Q: A lone phenylalanine sits on a strand, near a methionine, at a site on YhhC, a cyclophane-containing peptide 2OG-Fe(II) oxygenase from Enterobacteriaceae. The target sequence is: EILFLKEYLLCDELKRFIENKFDVVLKNKVDIVAHKLISGDKIKIHNDFIEGQESHRILFHFNKNWKEENGGYFMIFSKDEPESLEKIIPPLHGSVQGFEISQNSHHAVSQVYDFERYTVIYSFYRKGNENI

The starting binder is this nanobody: QVQLVETGGGSVQAGDSLTLSCAASERIRSMIAIGWYRQVPGKEREPVAALYPLLGTINYADSVEGRFTISRDNAKNTMYLRMSSLKPEDTAVYYCAARRIGGGVERYDYWGQGTQVTVSS

Co-folded model of the target and the binder:
Amino acid sequence: EILFLKEYLLCDELKRFIENKFDVVLKNKVDIVAHKLISGDKIKIHNDFIEGQESHRILFHFNKNWKEENGGYFMIFSKDEPESLEKIIPPLHGSVQGFEISQNSHHAVSQVYDFERYTVIYSFYRKGNENI
Amino acid sequence: QVQLVETGGGSVQAGDSLTLSCAASERIRSMIAIGWYRQVPGKEREPVAALYPLLGTINYADSVEGRFTISRDNAKNTMYLRMSSLKPEDTAVYYCAARRIGGGVERYDYWGQGTQVTVSS
């Protein structure tokens, strides 16, 4: 399973995929962080937007034996309001989500129960305006 | 299908407290939203309180904030509404409602039958 994921996605391939998917040009800079949530952990609705910083993110989930009762769903909202929920995505082992970070990229992680939720996060940075 | 059963309604005097229960046939922590609406005859149902289990947040209508408290017992799949400092204008039929994944992302896919609360002056 791990070999399958490594064959599927490489850093340069991920960069090119984001550039093509979102029609953007990215800096060569990429940040990679391993993130762990345990029972009782959650992440409130937020957008992570800071001008001039991270512009695109890819999430890889490594959650063997995850079950519905374990929670930790990736949740996507159109507004900073619970009622605006648009998608709920289980953090299935080997699954991947990519998205743009903007003032409107509202997302959350639901509470985790009786599980250790692992995610590897790739952060990409849009090249700035070429004007001076 | 989610089944919701309200209990605990009744007649009380102004200033009294009353606790409503909503037993759900599925885990509350798996629901997008579960909460209480109320309806006075001839008027539209209005929201009272909502619990968003996946987010861990609670919203109250302005008219009940500070007086009503929503809570849950996950082991019993039961949500509660503790109503304190009741007023005659709280008189209504109280409905439990829930929204779940698989019924769409639209609000309040399932409703209970309702329980009457009557508050006398």

How do they meet?

A: The structures and outcomes here all come from computer predictions of the interface, not from measurement. Numbering runs sequentially along each chain, without an antibody scheme. In the binder's CDR2 loop, L55 rests against that phenylalanine, the target's F77, with L54 and Y52 making contacts nearby. CDR1 contributes R29 and I32, and CDR3 adds I101.

Q: Tell me plainly whether L54N+L55I helps or harms binding.

A: It harms predicted binding. In the parent sequence, L54 lies against the target's M75 and S110, and L55 against I45, M75, F77 and P82. The variant has no reliable placement. A polar amide and a differently branched side chain may fit this largely hydrophobic patch poorly.

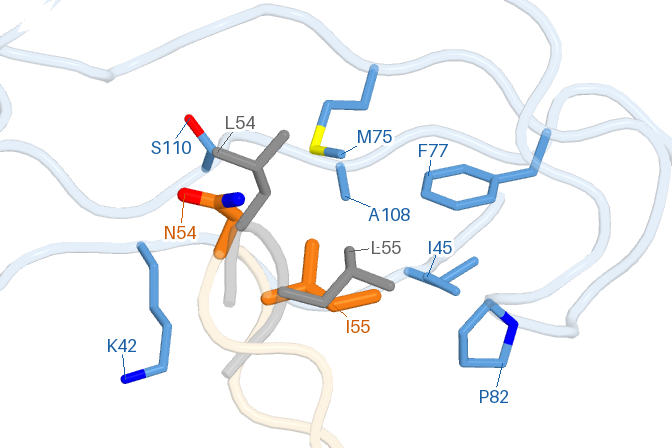
L54N+L55I near target I45, M75, F77, P82 and S110, with old side chains gray, new ones orange and target residues blue. These views use one predicted model apiece and draw its polar contacts as dashes; the discussion ignores those that don't recur across predictions.

Q: Is binding diminished in the Y52A+L55A variant?

A: Yes, it is predicted to be diminished. Y52 normally leans on the target's P82 and E83 and hydrogen-bonds to E83. Two alanines remove that ring, its hydroxyl and most of L55's bulk, which probably explains why no convincing complex emerges.

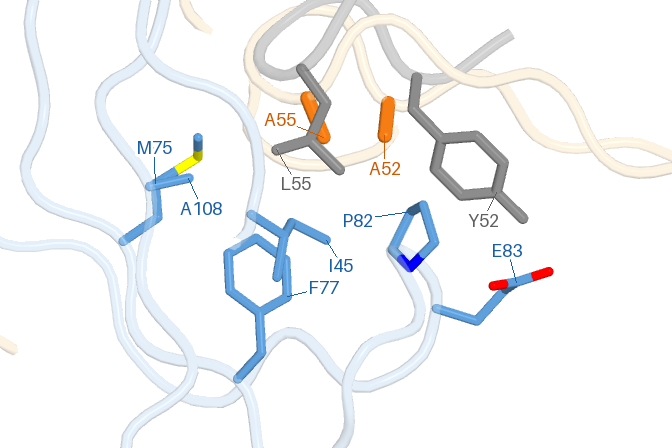
Y52A+L55A beside target M75, F77, P82 and E83.

Q: Could you help me understand how R29Y+N59H affects recognition of the target?

A: Modelled recognition suffers, and the binder's position becomes uncertain. R29 hydrogen-bonds to the backbone of target E69 and lies against Y113, whereas CDR2's N59 has no lasting contact. Tyrosine may be unable to reproduce arginine's bond, though the mutations are not separated here.

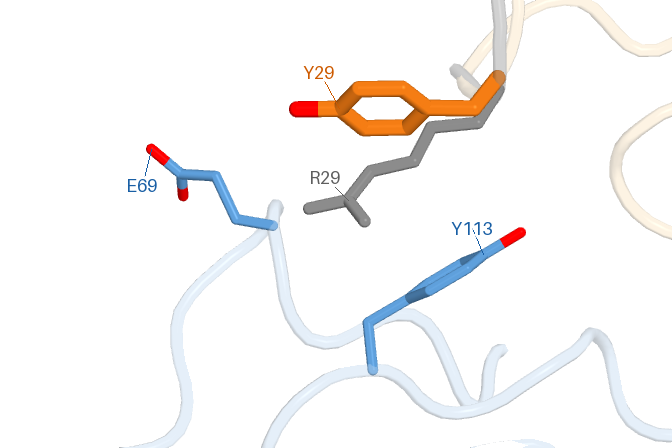
R29Y with target E69 and Y113.

Q: Does R27Y+Y52M favour binding or disfavour it?

A: The prediction disfavours it. CDR1's R27 only grazes target E69, while Y52 engages P82 and E83. Methionine lacks both ring and hydroxyl, a plausible cost, but the new contacts are too uncertain to read.

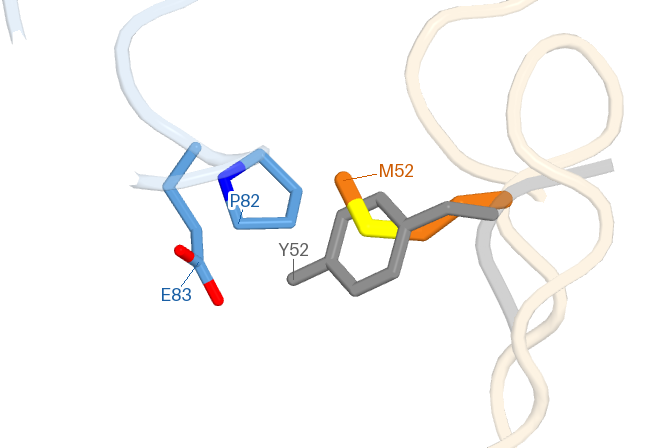
Y52M with target P82 and E83.

Q: Is R27K+R29Y deleterious to binding?

A: Yes, it is predicted to be, and no dependable arrangement appears. Lysine keeps the charge at position 27, but the binder again gives up the arginine that meets target E69 and Y113. Two setbacks sharing R29Y cast suspicion on that mutation.

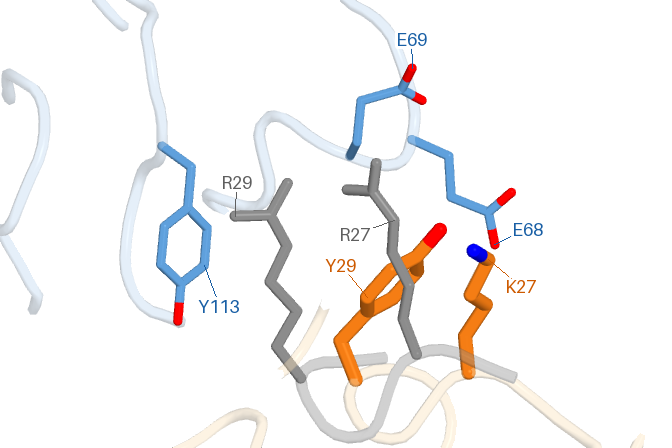
R27K+R29Y near target E68, E69 and Y113.

Q: Does T57I+R107F sacrifice binding strength?

A: No, predicted strength improves, and this becomes the parent sequence. In CDR3, R107 hardly reaches target E83, whereas F107 settles against L85 and E86. The binder's V105 also gains contact with target I89. In CDR2, T57 skims target P82 and I57 has no steady partner. The ring covering nonpolar surface seems the likelier cause, though neither mutation appears alone.

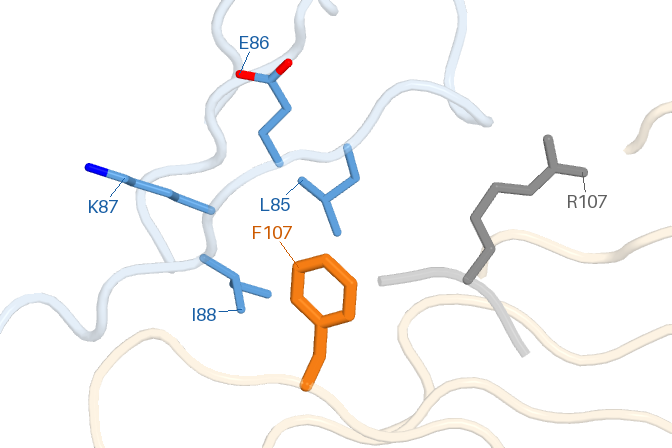
R107F near target L85, E86, K87 and I88, with the old binder laid onto the new pose.

Q: Does A33P+G104N help or harm?

A: It greatly harms predicted binding, leaving no trustworthy pose. CDR1's A33 has no regular contact, and CDR3's G104 just brushes target I88 and P90, so contacts explain little. Adding proline and removing glycine could alter the loops' shapes.

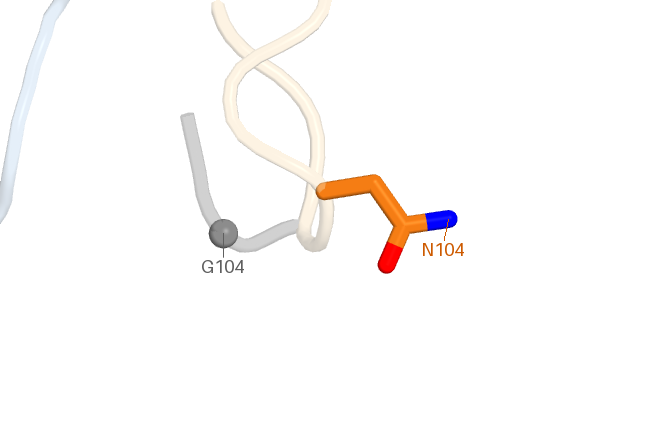
G104N laid onto the earlier pose, with no target residue close enough to draw.

Q: Is binding diminished with L55P+V105N?

A: Yes, severely, in the prediction. L55 covers the patch around target F77, and V105 touches target I89. The variant cannot be placed reliably, perhaps because proline shortens one hydrophobic side chain and constrains CDR2 while asparagine makes the other polar.

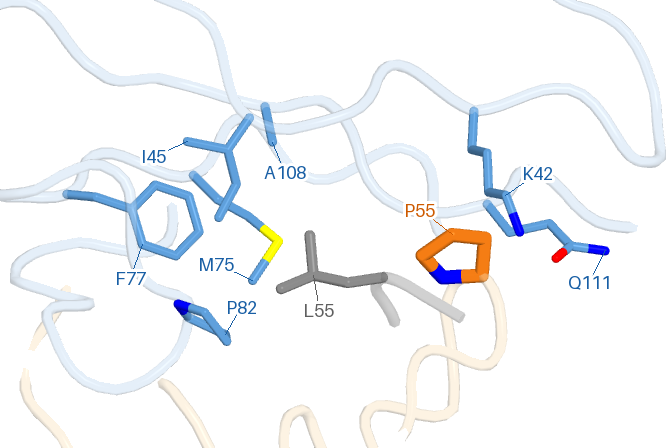
L55P laid onto the earlier pose near target I45, M75, F77 and P82.

Q: What does L55Q+G104R do to recognition?

A: Computed recognition suffers. Q55 still meets target M75, F77 and P82 but loses I45, and R104, like the glycine, only skims the surface. The binder's I57 picks up target P82, and F107 adds K87 and I88, while V105 loses I89. Glutamine may reach the hydrophobic patch yet be too polar for it, although R104 could share the blame.

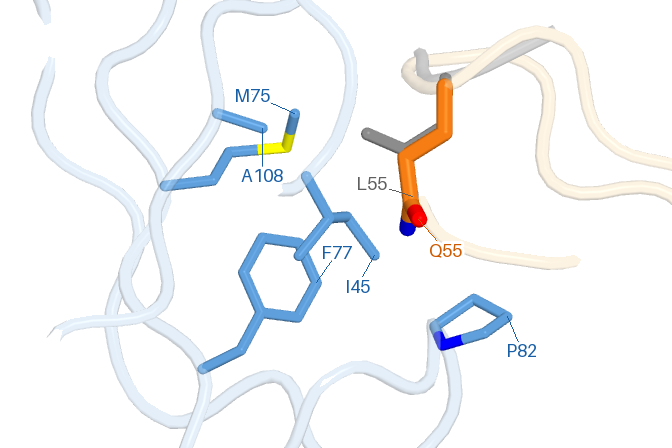
L55Q among target I45, M75, F77 and P82.

Q: Does R29K+L54R favour binding or disfavour it?

A: It strongly disfavours predicted binding, with no clear docking. In the parent sequence, L54 touches target M75 and S110 and shares a backbone hydrogen bond with Q111. Arginine brings bulk and charge there, while lysine may not replace R29's flat guanidinium group at target E69 and Y113.

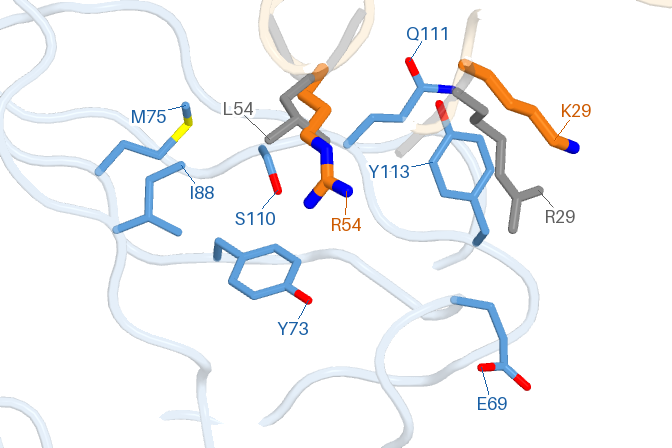
R29K+L54R near target E69, M75, S110, Q111 and Y113.

Q: Is Y52R+L54M deleterious?

A: Yes, highly so in the model, and the new contacts are unresolved. Arginine might seem a natural partner for target E83, but it replaces the ring lying on P82. Methionine stays hydrophobic, yet may fit target M75 and S110 less snugly than leucine.

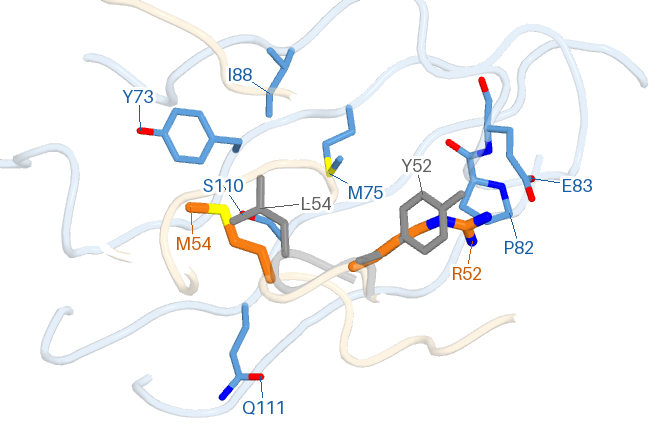
Y52R+L54M laid onto the earlier pose near target M75, P82, E83 and S110.

Q: Does L54V+G104Y sacrifice strength?

A: Yes, much of the predicted strength goes. Valine may fall short of leucine's partners, target M75 and S110, and tyrosine adds a large ring where glycine scarcely meets I88 and P90. Without a credible pose, either could be responsible.

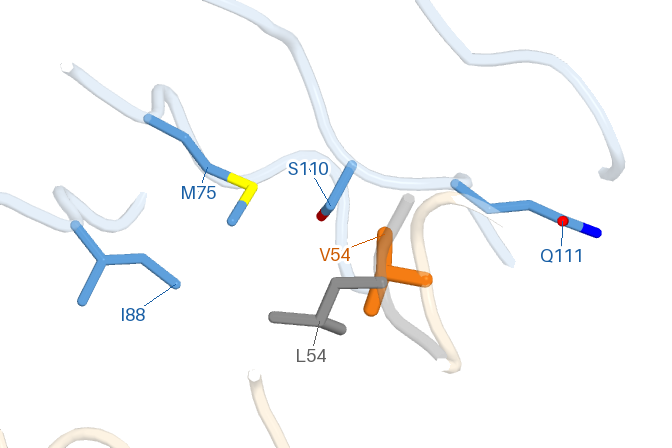
L54V laid onto the earlier pose near target M75, I88, S110 and Q111.

Q: Plainly, does R29V+F107Y help or harm?

A: It harms modelled binding badly, and the binder finds no definite position. Valine's side chain cannot make R29's hydrogen bond to target E69. Tyrosine keeps the ring that meets target L85 and E86, but its hydroxyl could be costly to bury.

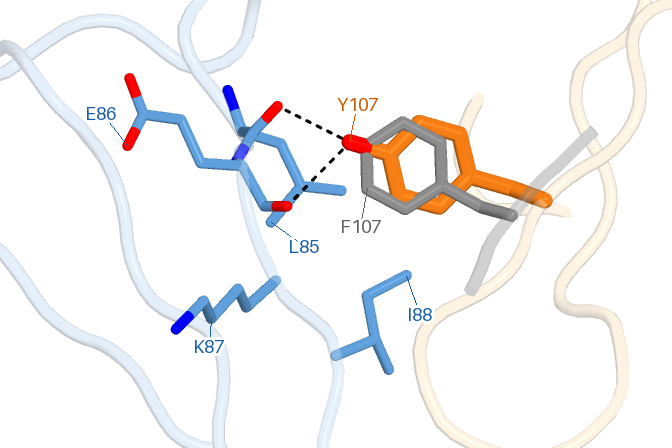
F107Y beside target L85, E86, K87 and I88.

Q: Is binding diminished in the S30T+V105P variant?

A: No, predicted binding is enhanced, and both mutations join the parent sequence. V105's contact with target I89 gives way to a backbone hydrogen bond between P105 and target I88, although L54 loses touch with M75. CDR1's position 30 has no steady contact before or after. Proline may hold CDR3 in a useful shape, but threonine could also contribute.

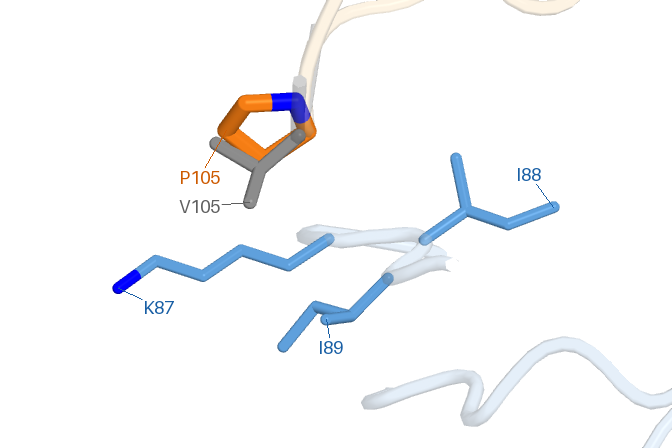
V105P alongside target K87, I88 and I89.

Q: How does Y52K+I101T affect recognition?

A: Predicted recognition suffers greatly. Y52 engages target P82 and E83, and I101 nestles against Y73 and I88. The variant has no settled pose, plausibly because a flexible charged chain and a small polar one cover those surfaces poorly.

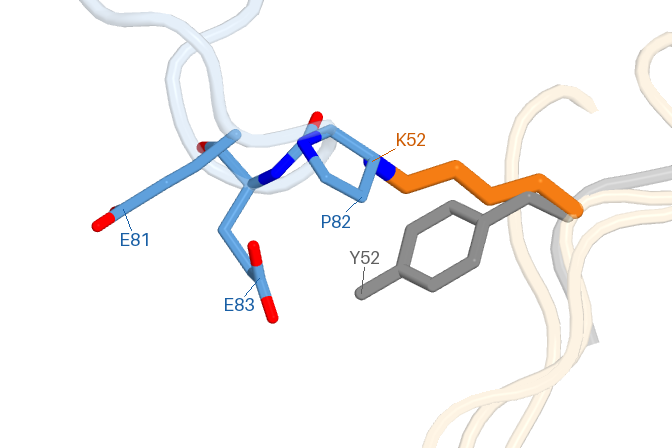
Y52K laid onto the earlier pose near target E81, P82 and E83.

Q: Is binding favoured or disfavoured by Y52D+L54I?

A: Heavily disfavoured, according to the model, with the geometry left uncertain. Aspartate may repel target E83, to which tyrosine donates a hydrogen bond. Isoleucine moves the branch point toward the backbone, where L54 meets target S110 and bonds to Q111.

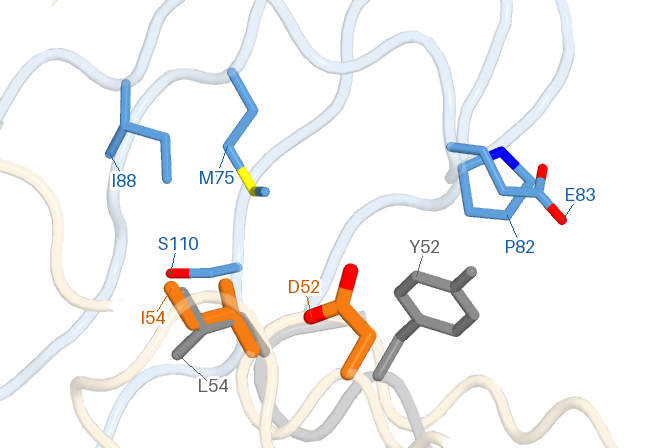
Y52D+L54I near target M75, P82, E83 and S110.

Q: Is Y52N+L54T deleterious to binding?

A: Yes, the predicted loss is large, and no reliable complex results. Both replacements are neutral, so charge repulsion is an unlikely cause. Small polar side chains probably cannot replace tyrosine against target P82 and E83 and leucine against S110.

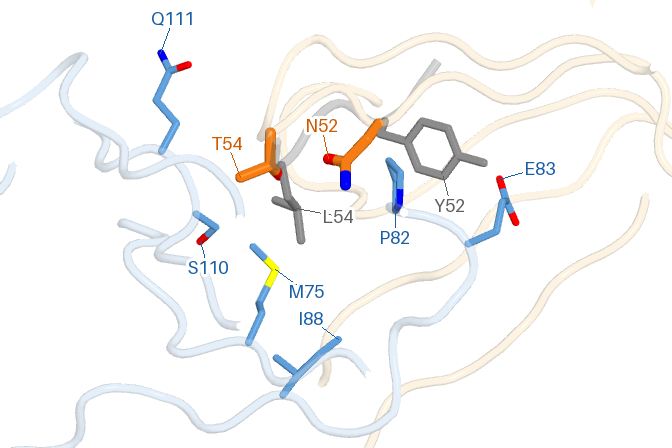
Y52N+L54T near target P82, E83, S110 and Q111.

Q: Does G104M+D109R sacrifice binding strength?

A: No, computed strength improves, and both mutations are kept. CDR3's D109 has no stable partner, but R109 forms a salt bridge with target E83, as does the binder's R99. L54 regains target M75 and F107 adds K87, while I32's contact and P105's hydrogen bond with target I88 disappear. M104 gives up glycine's faint touch on I88 and makes no steady contact. This suggests that the charge reversal helps, without isolating it.

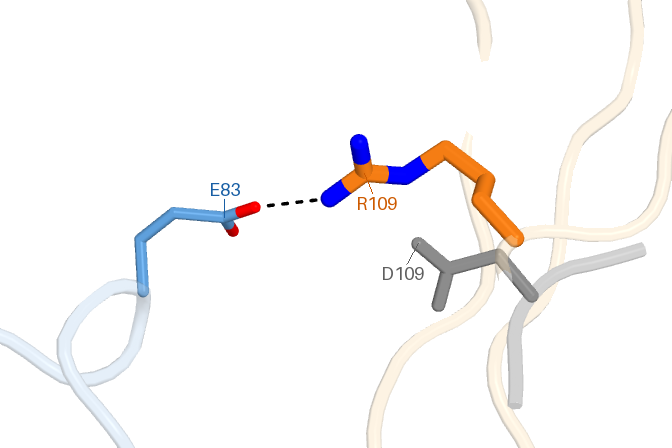
D109R with target E83.

Q: Which design comes out best overall?

A: The one carrying S30T+T57I+G104M+V105P+R107F+D109R. Its predicted binding is far better than the starting binder's, and its interface is modelled with confidence. Its sequence is: QVQLVETGGGSVQAGDSLTLSCAASERIRTMIAIGWYRQVPGKEREPVAALYPLLGIINYADSVEGRFTISRDNAKNTMYLRMSSLKPEDTAVYYCAARRIGGMPEFYRYWGQGTQVTVSS

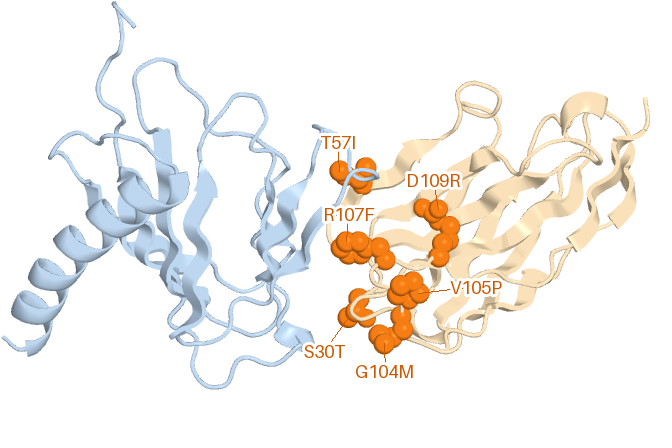
The whole final complex, with the target pale blue, the binder pale orange and side chains that differ from the start as orange spheres.

Q: What does this target want from a binder?

A: The predictions favour hydrophobic coverage supported by specific polar bonds. In CDR2, that means leucine at 55 for target I45, M75, F77 and P82, leucine at 54 for M75 and S110, and tyrosine at 52 for P82 and E83. The binder's I57 also meets P82. In CDR1, arginine at 29 suits target E69's backbone and Y113, while isoleucine at 32 covers L85.

In CDR3, they favour isoleucine at 101 against target Y73 and I88, phenylalanine at 107 along L85 to I88, and arginines at 99 and 109 facing E83. Proline at 105 may help shape the loop.

They discourage replacing the binder's R29, Y52, L54 or L55. Every design that does so fares worse, even with similar side chains, although paired mutations leave each one's share uncertain. The predicted gains come from designs that preserve those residues and extend CDR3's contacts.